# Tuning a nanobody against a Deinococcus cavernae DUF1801 protein

The target was a DUF1801 domain-containing protein from Deinococcus cavernae, possibly just one domain of it. Its binding site combined a short stretch of helix, histidine-bearing strands and the neighboring loops.

Target sequence: MLFTQEEVNQRIQTDYEKLLRILPFEIREALKPVINDSEEVKIRFGRPLKIKHHGKWHKYDLVIRQDHLTDFRSRIDHIRDDNRAGIDGTGHRISRIPSADGKGTDGFNIRIARLYLISD

Starting nanobody (VHH): QVQLVETGGGLVQAGGSLRLSCAASGSTFSTYTMGWFRQAPGKEREFVATITRSGTGTYYADSVKGRFTISRDNGKNMVYLQMHSLKPEDTAIYYCAANVGLISDDPELFHYWGQGTQVTVSS

Co-folded model of the target and the binder:
Amino acid sequence: MLFTQEEVNQRIQTDYEKLLRILPFEIREALKPVINDSEEVKIRFGRPLKIKHHGKWHKYDLVIRQDHLTDFRSRIDHIRDDNRAGIDGTGHRISRIPSADGKGTDGFNIRIARLYLISD
Amino acid sequence: QVQLVETGGGLVQAGGSLRLSCAASGSTFSTYTMGWFRQAPGKEREFVATITRSGTGTYYADSVKGRFTISRDNGKNMVYLQMHSLKPEDTAIYYCAANVGLISDDPELFHYWGQGTQVTVSS
Repeated sequence: MLFTQEEVNQRIQTDYEKLLRILPFEIREALKPVINDSEEVKIRFGRPLKIKHHGKWHKYDLVIRQDHLTDFRSRIDHIRDDNRAGIDGTGHRISRIPSADGKGTDGFNIRIARLYLISD
Repeated sequence: QVQLVETGGGLVQAGGSLRLSCAASGSTFSTYTMGWFRQAPGKEREFVATITRSGTGTYYADSVKGRFTISRDNGKNMVYLQMHSLKPEDTAIYYCAANVGLISDDPELFHYWGQGTQVTVSS
């Protein structure tokens, strides 16, 4: 049975909304207009927020603060011993970047699962 | 959501000067990176200049460096493009554009656009 275009579009939107929902508000609002066409997000303490869009990295005029990292970490249910996490019901992948001393978090990478009208 | 309206276009002789203005309404203006793009007949829309949310970072296309200055007034919700030493090849529709904090020369990454204002530079 084939999905209608409307059903496919709803699934696509829901997956991106699940990712947006766990982002800190300031980052969520920045990514919302571009998330559907972005491949990767870099969130690193003291560095500009970055996205990969059509194979090219772009930086935001937004330097990542500790409160961004704390907020984002609090919304991730489980991080594995290898520093990886997922978002339930999506193909998105989160990697935590530990601090050099191992006692904290320097950042996160997010690989955005691309959703196409053609399966996978 | 932000609405953008450009003004200040017109006819000017080569070597002349012109100042474009862009008034923003709707959303908090200070949260947007602003830019100017232009499109001549039969050509693709091209990057002219962009300015960071605070106004401290400015970036220009090579073709306009030293001649054009982008600025903003967050208290008045305005963006400006001061143009000097105008050339016939500067003739185009000039568009004000915005994105949410992204520093870019790519029109695909600007999500809010004005209607444009015509600049015509005569020889």

All structures and binding effects here came from computer prediction, and none was measured at the bench. Numbering runs sequentially along each chain rather than by an antibody scheme. Target residues are always labeled as such, and the rest belong to the nanobody.

At the start, CDR3 ran alongside the target's backbone, with G101 and I103 making main-chain hydrogen bonds to target D61 and K59, respectively. L102 sat against target I51, H58 and Y60, and L109 against target H53 and H58, while V100 met target A30 and H111 met target P33. From CDR2, T52 and R53 converged on target D61. Each round mutated the working design, meaning the best one so far.

## CDR3 along the target strand

Round 1 tried I103→E, and the predicted binding call was a large loss. Besides its backbone bond, the isoleucine had rested against target K59, Y60 and D61. The glutamate variant could not be placed reliably, so its contacts were unknown. Plausibly it gave up nonpolar packing and brought a negative charge too near target D61. I103 stayed.

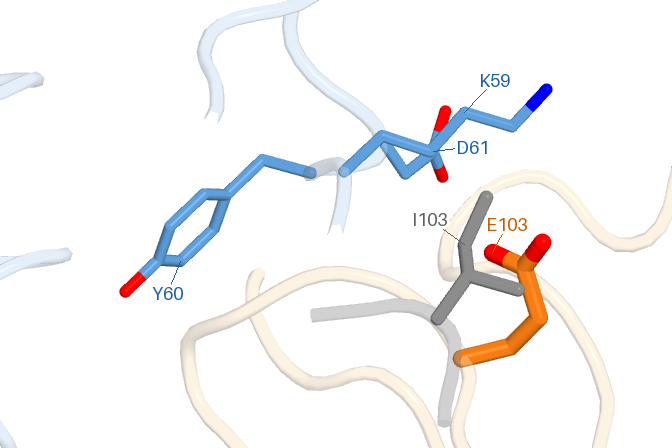
I103→E overlaid on the earlier design's pose, with the old side chain in gray, the new one in orange, and target K59, Y60 and D61 in blue. These views use one predicted model apiece and draw its polar contacts as dashes; only those that persist from model to model count as bonds in the text.

In round 2, the S104→T variant showed better predicted binding. Serine had only grazed target H58, whereas threonine hydrogen-bonded to it. Threonine keeps the hydroxyl and adds a methyl branch that restricts its movement, which may have held the group toward the histidine. T104 entered the working design.

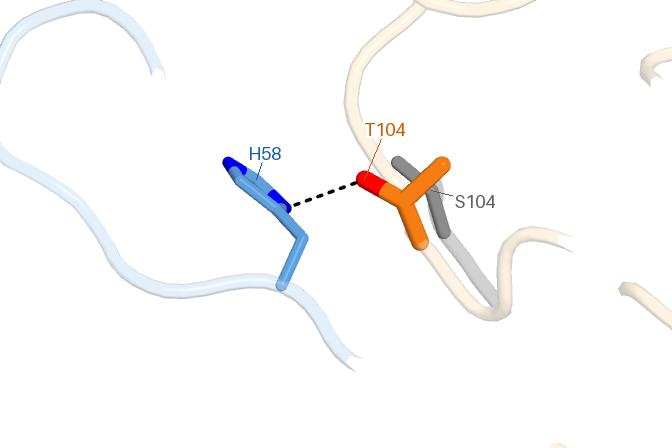
S104→T beside target H58.

Round 3 examined L102→I, and the computed result was a loss relative to the working design. Leucine had reached target I51, H58 and Y60, but isoleucine kept only the tyrosine. The two are equal in size, so the likely problem was shape: isoleucine branches nearer the backbone and puts less bulk at its tip. Leucine was retained.

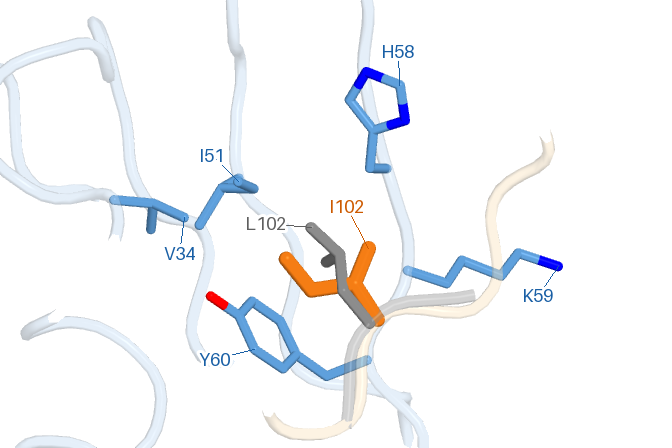
L102→I among target V34, I51, H58, K59 and Y60.

## CDR2 and CDR3 around target D61

Round 4 combined R53→Y with G101→I, and predicted engagement of the target waned. Arginine had held target D61 through a salt bridge and hydrogen bonds, while tyrosine hardly reached it. I101 preserved the backbone bond to that aspartate and added packing against target A30, Y60, D61 and L62. More contact thus did not make a better design, although the loss could not be assigned to either mutation. Both were dropped.

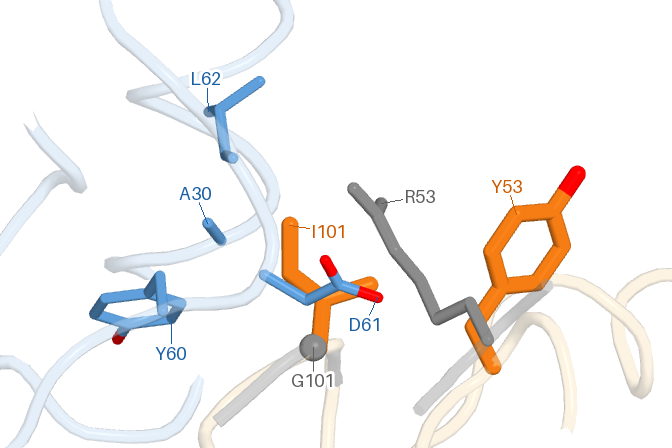
R53→Y and G101→I with target A30, Y60, D61 and L62.

Round 5 combined R53→V with G101→K, and the predicted binding call was a gain. Valine gave up the salt bridge to target D61 but kept a hydrogen bond through its own backbone. Lysine maintained the main-chain pairing with target D61, leaned against that residue, and formed a salt bridge to target E26 on the helix.

A flexible, positive side chain seemed a reasonable match for this acidic patch, but the round did not separate the two contributions. Both mutations were carried forward.

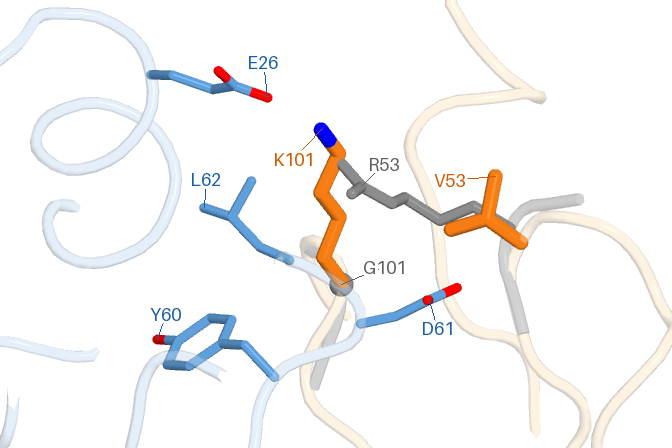
R53→V and G101→K with target E26, Y60, D61 and L62.

## CDR3 between the strand and the helix

In round 6, the variant with I103→V and H111→F showed poorer predicted binding. The shorter V103 kept its backbone bond to target K59 and its contact with target D61, but no longer packed against target K59 or Y60. F111 lay against target P33 and V34 without the hydrogen bond that histidine had made to the proline's backbone.

Elsewhere, T104 lost its packing against target H58, E108 its hydrogen bond to target H53, and L109 its contact with target V34. That suggested a shift across the loop, which either mutation might have caused. Neither was kept.

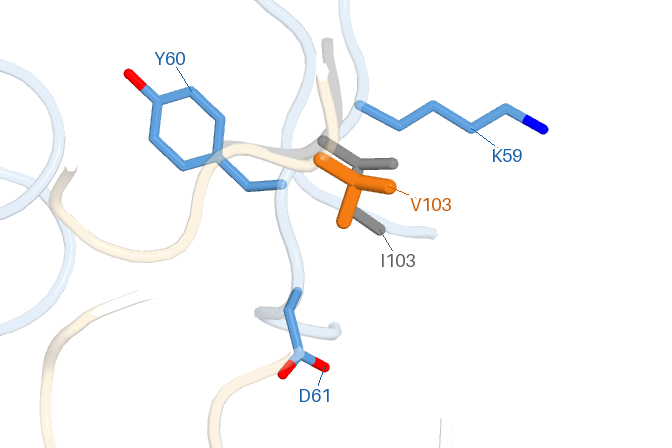
I103→V beside target K59, Y60 and D61.

Round 7 examined V100→R, and modelled binding fell far below that of the working design. Valine had sat against target A30 on the helix, whereas arginine touched target P33 instead. A small nonpolar surface of alanine and proline probably suited a compact hydrocarbon better than a long, charged chain. V100 remained.

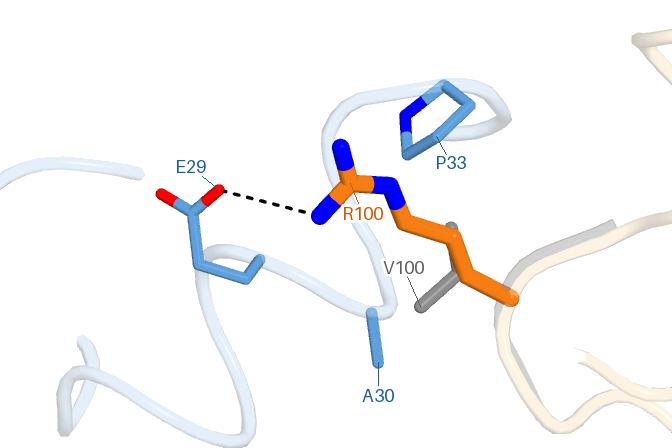
V100→R near target E29, A30 and P33.

With H111→Q in round 8, predicted engagement of the target intensified. Histidine had both touched target P33 and hydrogen-bonded to its backbone, and glutamine kept only the packing. The contacts therefore did not explain the gain. Q111 joined the working design.

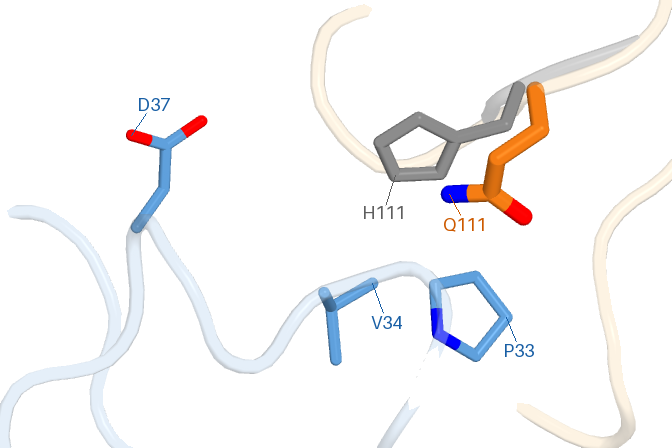
H111→Q near target P33, V34 and D37.

For L102→F in round 9, the computed binding call was a large loss. Leucine had nestled among target I51, H58 and Y60, and with phenylalanine no dependable arrangement of the complex emerged. The rigid ring may have been too bulky. Together with the isoleucine result, this suggested that the spot needed leucine's shape as well as its hydrophobicity. The mutation was discarded.

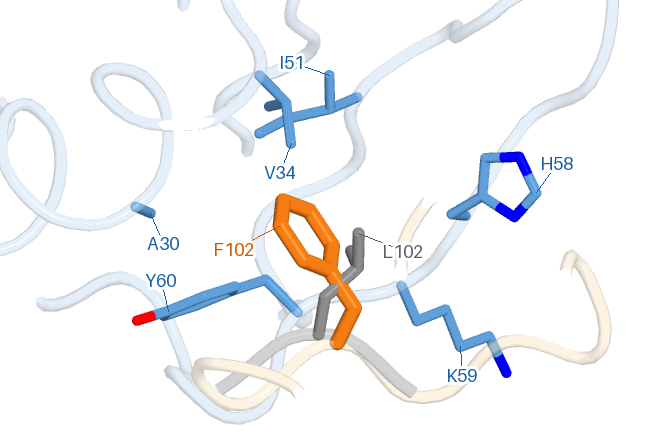
L102→F among target A30, V34, I51, H58, K59 and Y60.

## The rim around target D61 and E26

In round 10, the CDR1 variant T33→V showed essentially unchanged predicted binding. Threonine had made no consistent contact with the target. Valine just brushed target D61, and V53 picked up some packing against the same residue. These peripheral additions apparently mattered little, and T33 stayed.

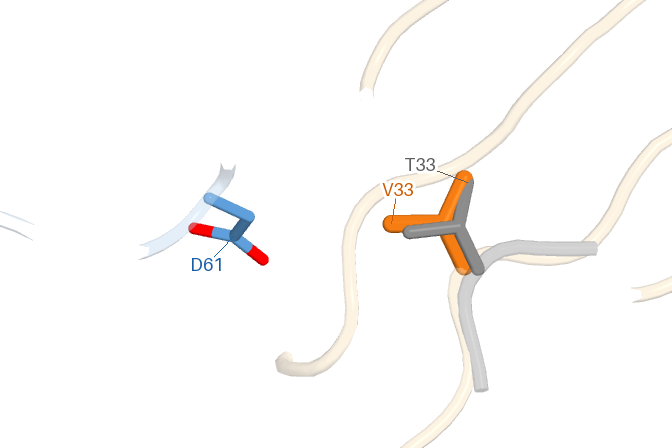
T33→V near target D61.

Round 11 examined V53→E, and the predicted result was rough parity with the working design. Valine's backbone bond to target D61 disappeared, and glutamate found no lasting partner. K101 gained contact with target Y60 but lost its salt bridge to target E26, while E108 lost its hydrogen bond to target H54.

Position 53 thus looked tolerant in this background, and the lysine's salt bridge did not appear indispensable. The working design kept V53.

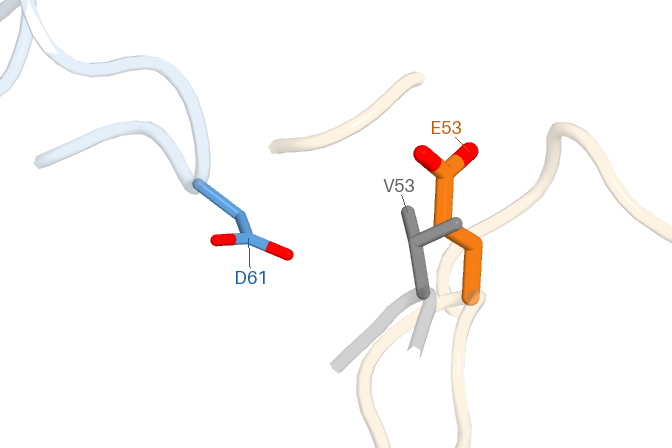
V53→E near target D61.

With K101→Y in round 12, modelled engagement of the target waned sharply. Tyrosine retained the backbone bond to target D61 and traded the salt bridge with target E26 for packing against target Y60, D61 and L62. Meanwhile L102 came away from target I51, T104 stopped packing against target H58, and E108 lost its bond to target H53.

Since the salt bridge had vanished at little cost in round 11, its loss alone was an unlikely explanation. The ring may also have disturbed how the rest of CDR3 sat. K101 was retained.

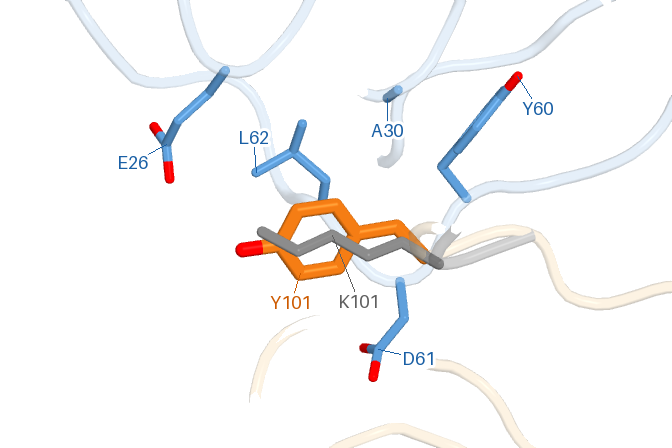
K101→Y with target E26, A30, Y60, D61 and L62.

## The helix-facing side of the interface

Round 13 paired V53→R with V100→R, and the predicted binding call was a large loss. The restored R53 regained its salt bridge to target D61 and its hydrogen bond to that residue's backbone. V100 had by now been touching both target A30 and P33, and arginine kept only the proline. Given round 7, R100 was the likelier cause. Neither mutation went forward.

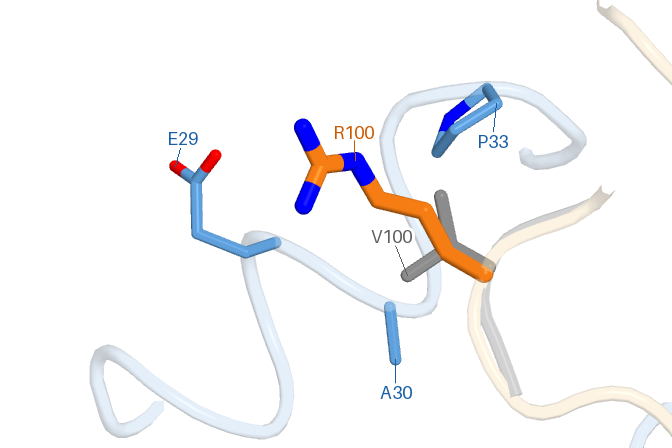
V100→R beside target E29, A30 and P33.

In round 14, the variant with V100→R and K101→G showed poorer computed binding. Arginine again touched target P33 without target A30. Glycine preserved the backbone bond to target D61 but had no side chain to reach target E26. In effect, the positive charge moved one position along the loop, where it apparently could not stand in for the lysine. V100 and K101 stayed.

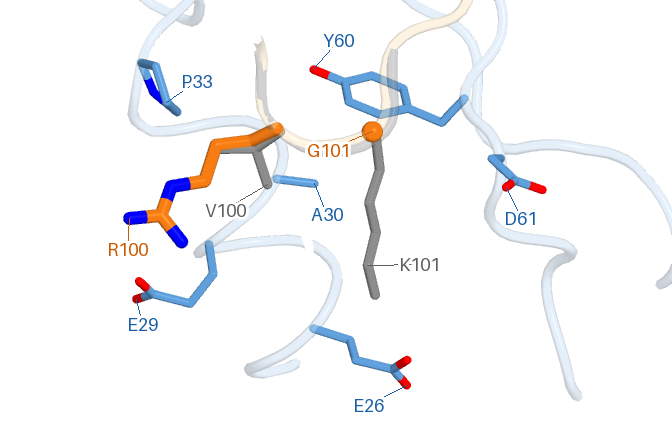
V100→R and K101→G with target E26, E29, A30, P33, Y60 and D61.

## The target's histidine patch

Round 15 examined L102→I with E108→A, and the predicted result was a loss relative to the working design. Isoleucine touched target V34 and Y60 but missed leucine's contacts with target I51 and H58. Alanine removed the carboxylate that had hydrogen-bonded to target H53 and H54, leaving no stable contact. Because L102→I had already fared worse alone, the value of E108 remained uncertain. Both mutations were set aside.

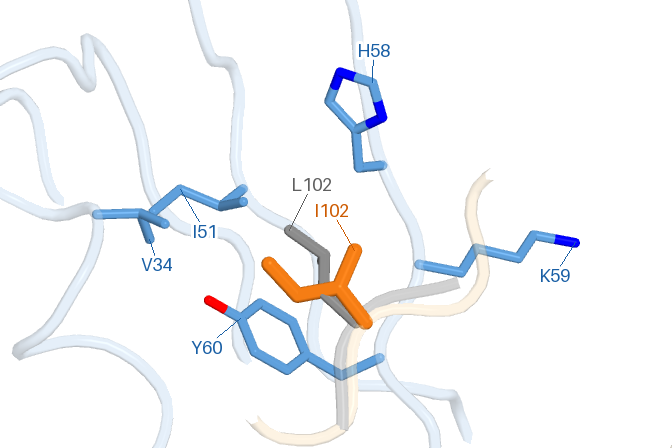
L102→I with target V34, I51, H58, K59 and Y60.

Round 16 paired I103→Q with L109→Y, and predicted engagement fell steeply. I103 had lain against target Y60 and D61, and L109 against target V34, H53 and H58. The variant's position on the target was too uncertain to read new contacts. Added polarity at 103 or added bulk at 109 could each have spoiled the fit, and neither mutation was adopted.

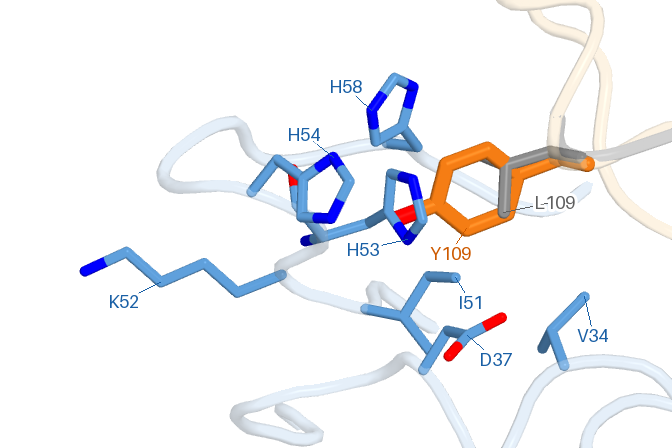
L109→Y overlaid on the earlier design's pose, with nearby target residues including V34, H53, H54 and H58.

For T104→H in round 17, the computed binding call was a large loss. Threonine had been both hydrogen-bonded to and pressed against target H58, while the histidine variant gave no trustworthy placement. Histidine can also form hydrogen bonds, but its ring was probably too large for a spot that had accommodated serine and threonine. T104 stayed.

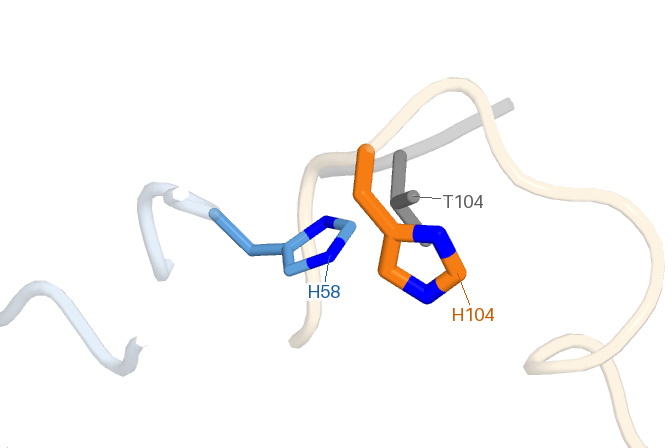
T104→H beside target H58.

## The whole interface

The best design was the one from round 8, carrying R53→V, G101→K, S104→T and H111→Q. Its predicted binding was far better than that of the starting nanobody, and its interface was modelled with confidence.

Final sequence: QVQLVETGGGLVQAGGSLRLSCAASGSTFSTYTMGWFRQAPGKEREFVATITVSGTGTYYADSVKGRFTISRDNGKNMVYLQMHSLKPEDTAIYYCAANVKLITDDPELFQYWGQGTQVTVSS

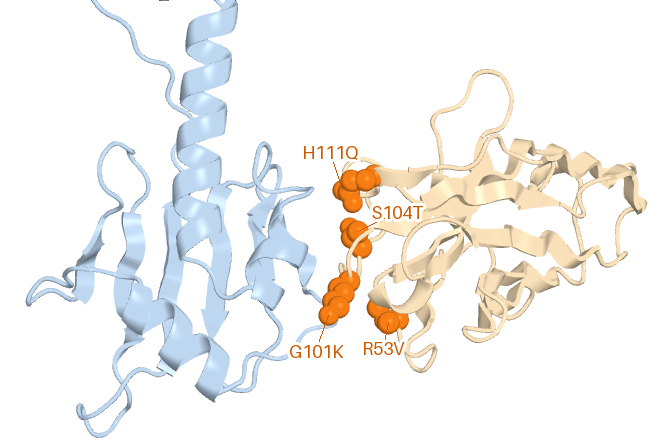
The final complex, with the target in pale blue, the nanobody in pale orange, and side chains that differ from the start as orange spheres.

The predictions favored an interface carried by CDR3, with the backbone at 101 and 103 paired to target D61 and K59. Around that pairing they preferred closely fitted aliphatic side chains: valine at 100 against target A30 and P33, leucine at 102 among target I51, H58 and Y60, and isoleucine at 103 over target Y60 and D61.

Among the polar positions, they favored lysine at 101 near target E26, threonine at 104 against target H58, and glutamine at 111 beside target P33. E108 and L109 covered the target's histidines, though neither was mutated alone. Positions 33 and 53 each tolerated the one substitution tried there in isolation.

The changes to avoid, according to these predictions, were arginine at 100, glutamate at 103, altered branching at 102, and aromatic rings at 101, 102 or 104. Keeping the whole loop seated appeared to matter more than adding contacts at any one position.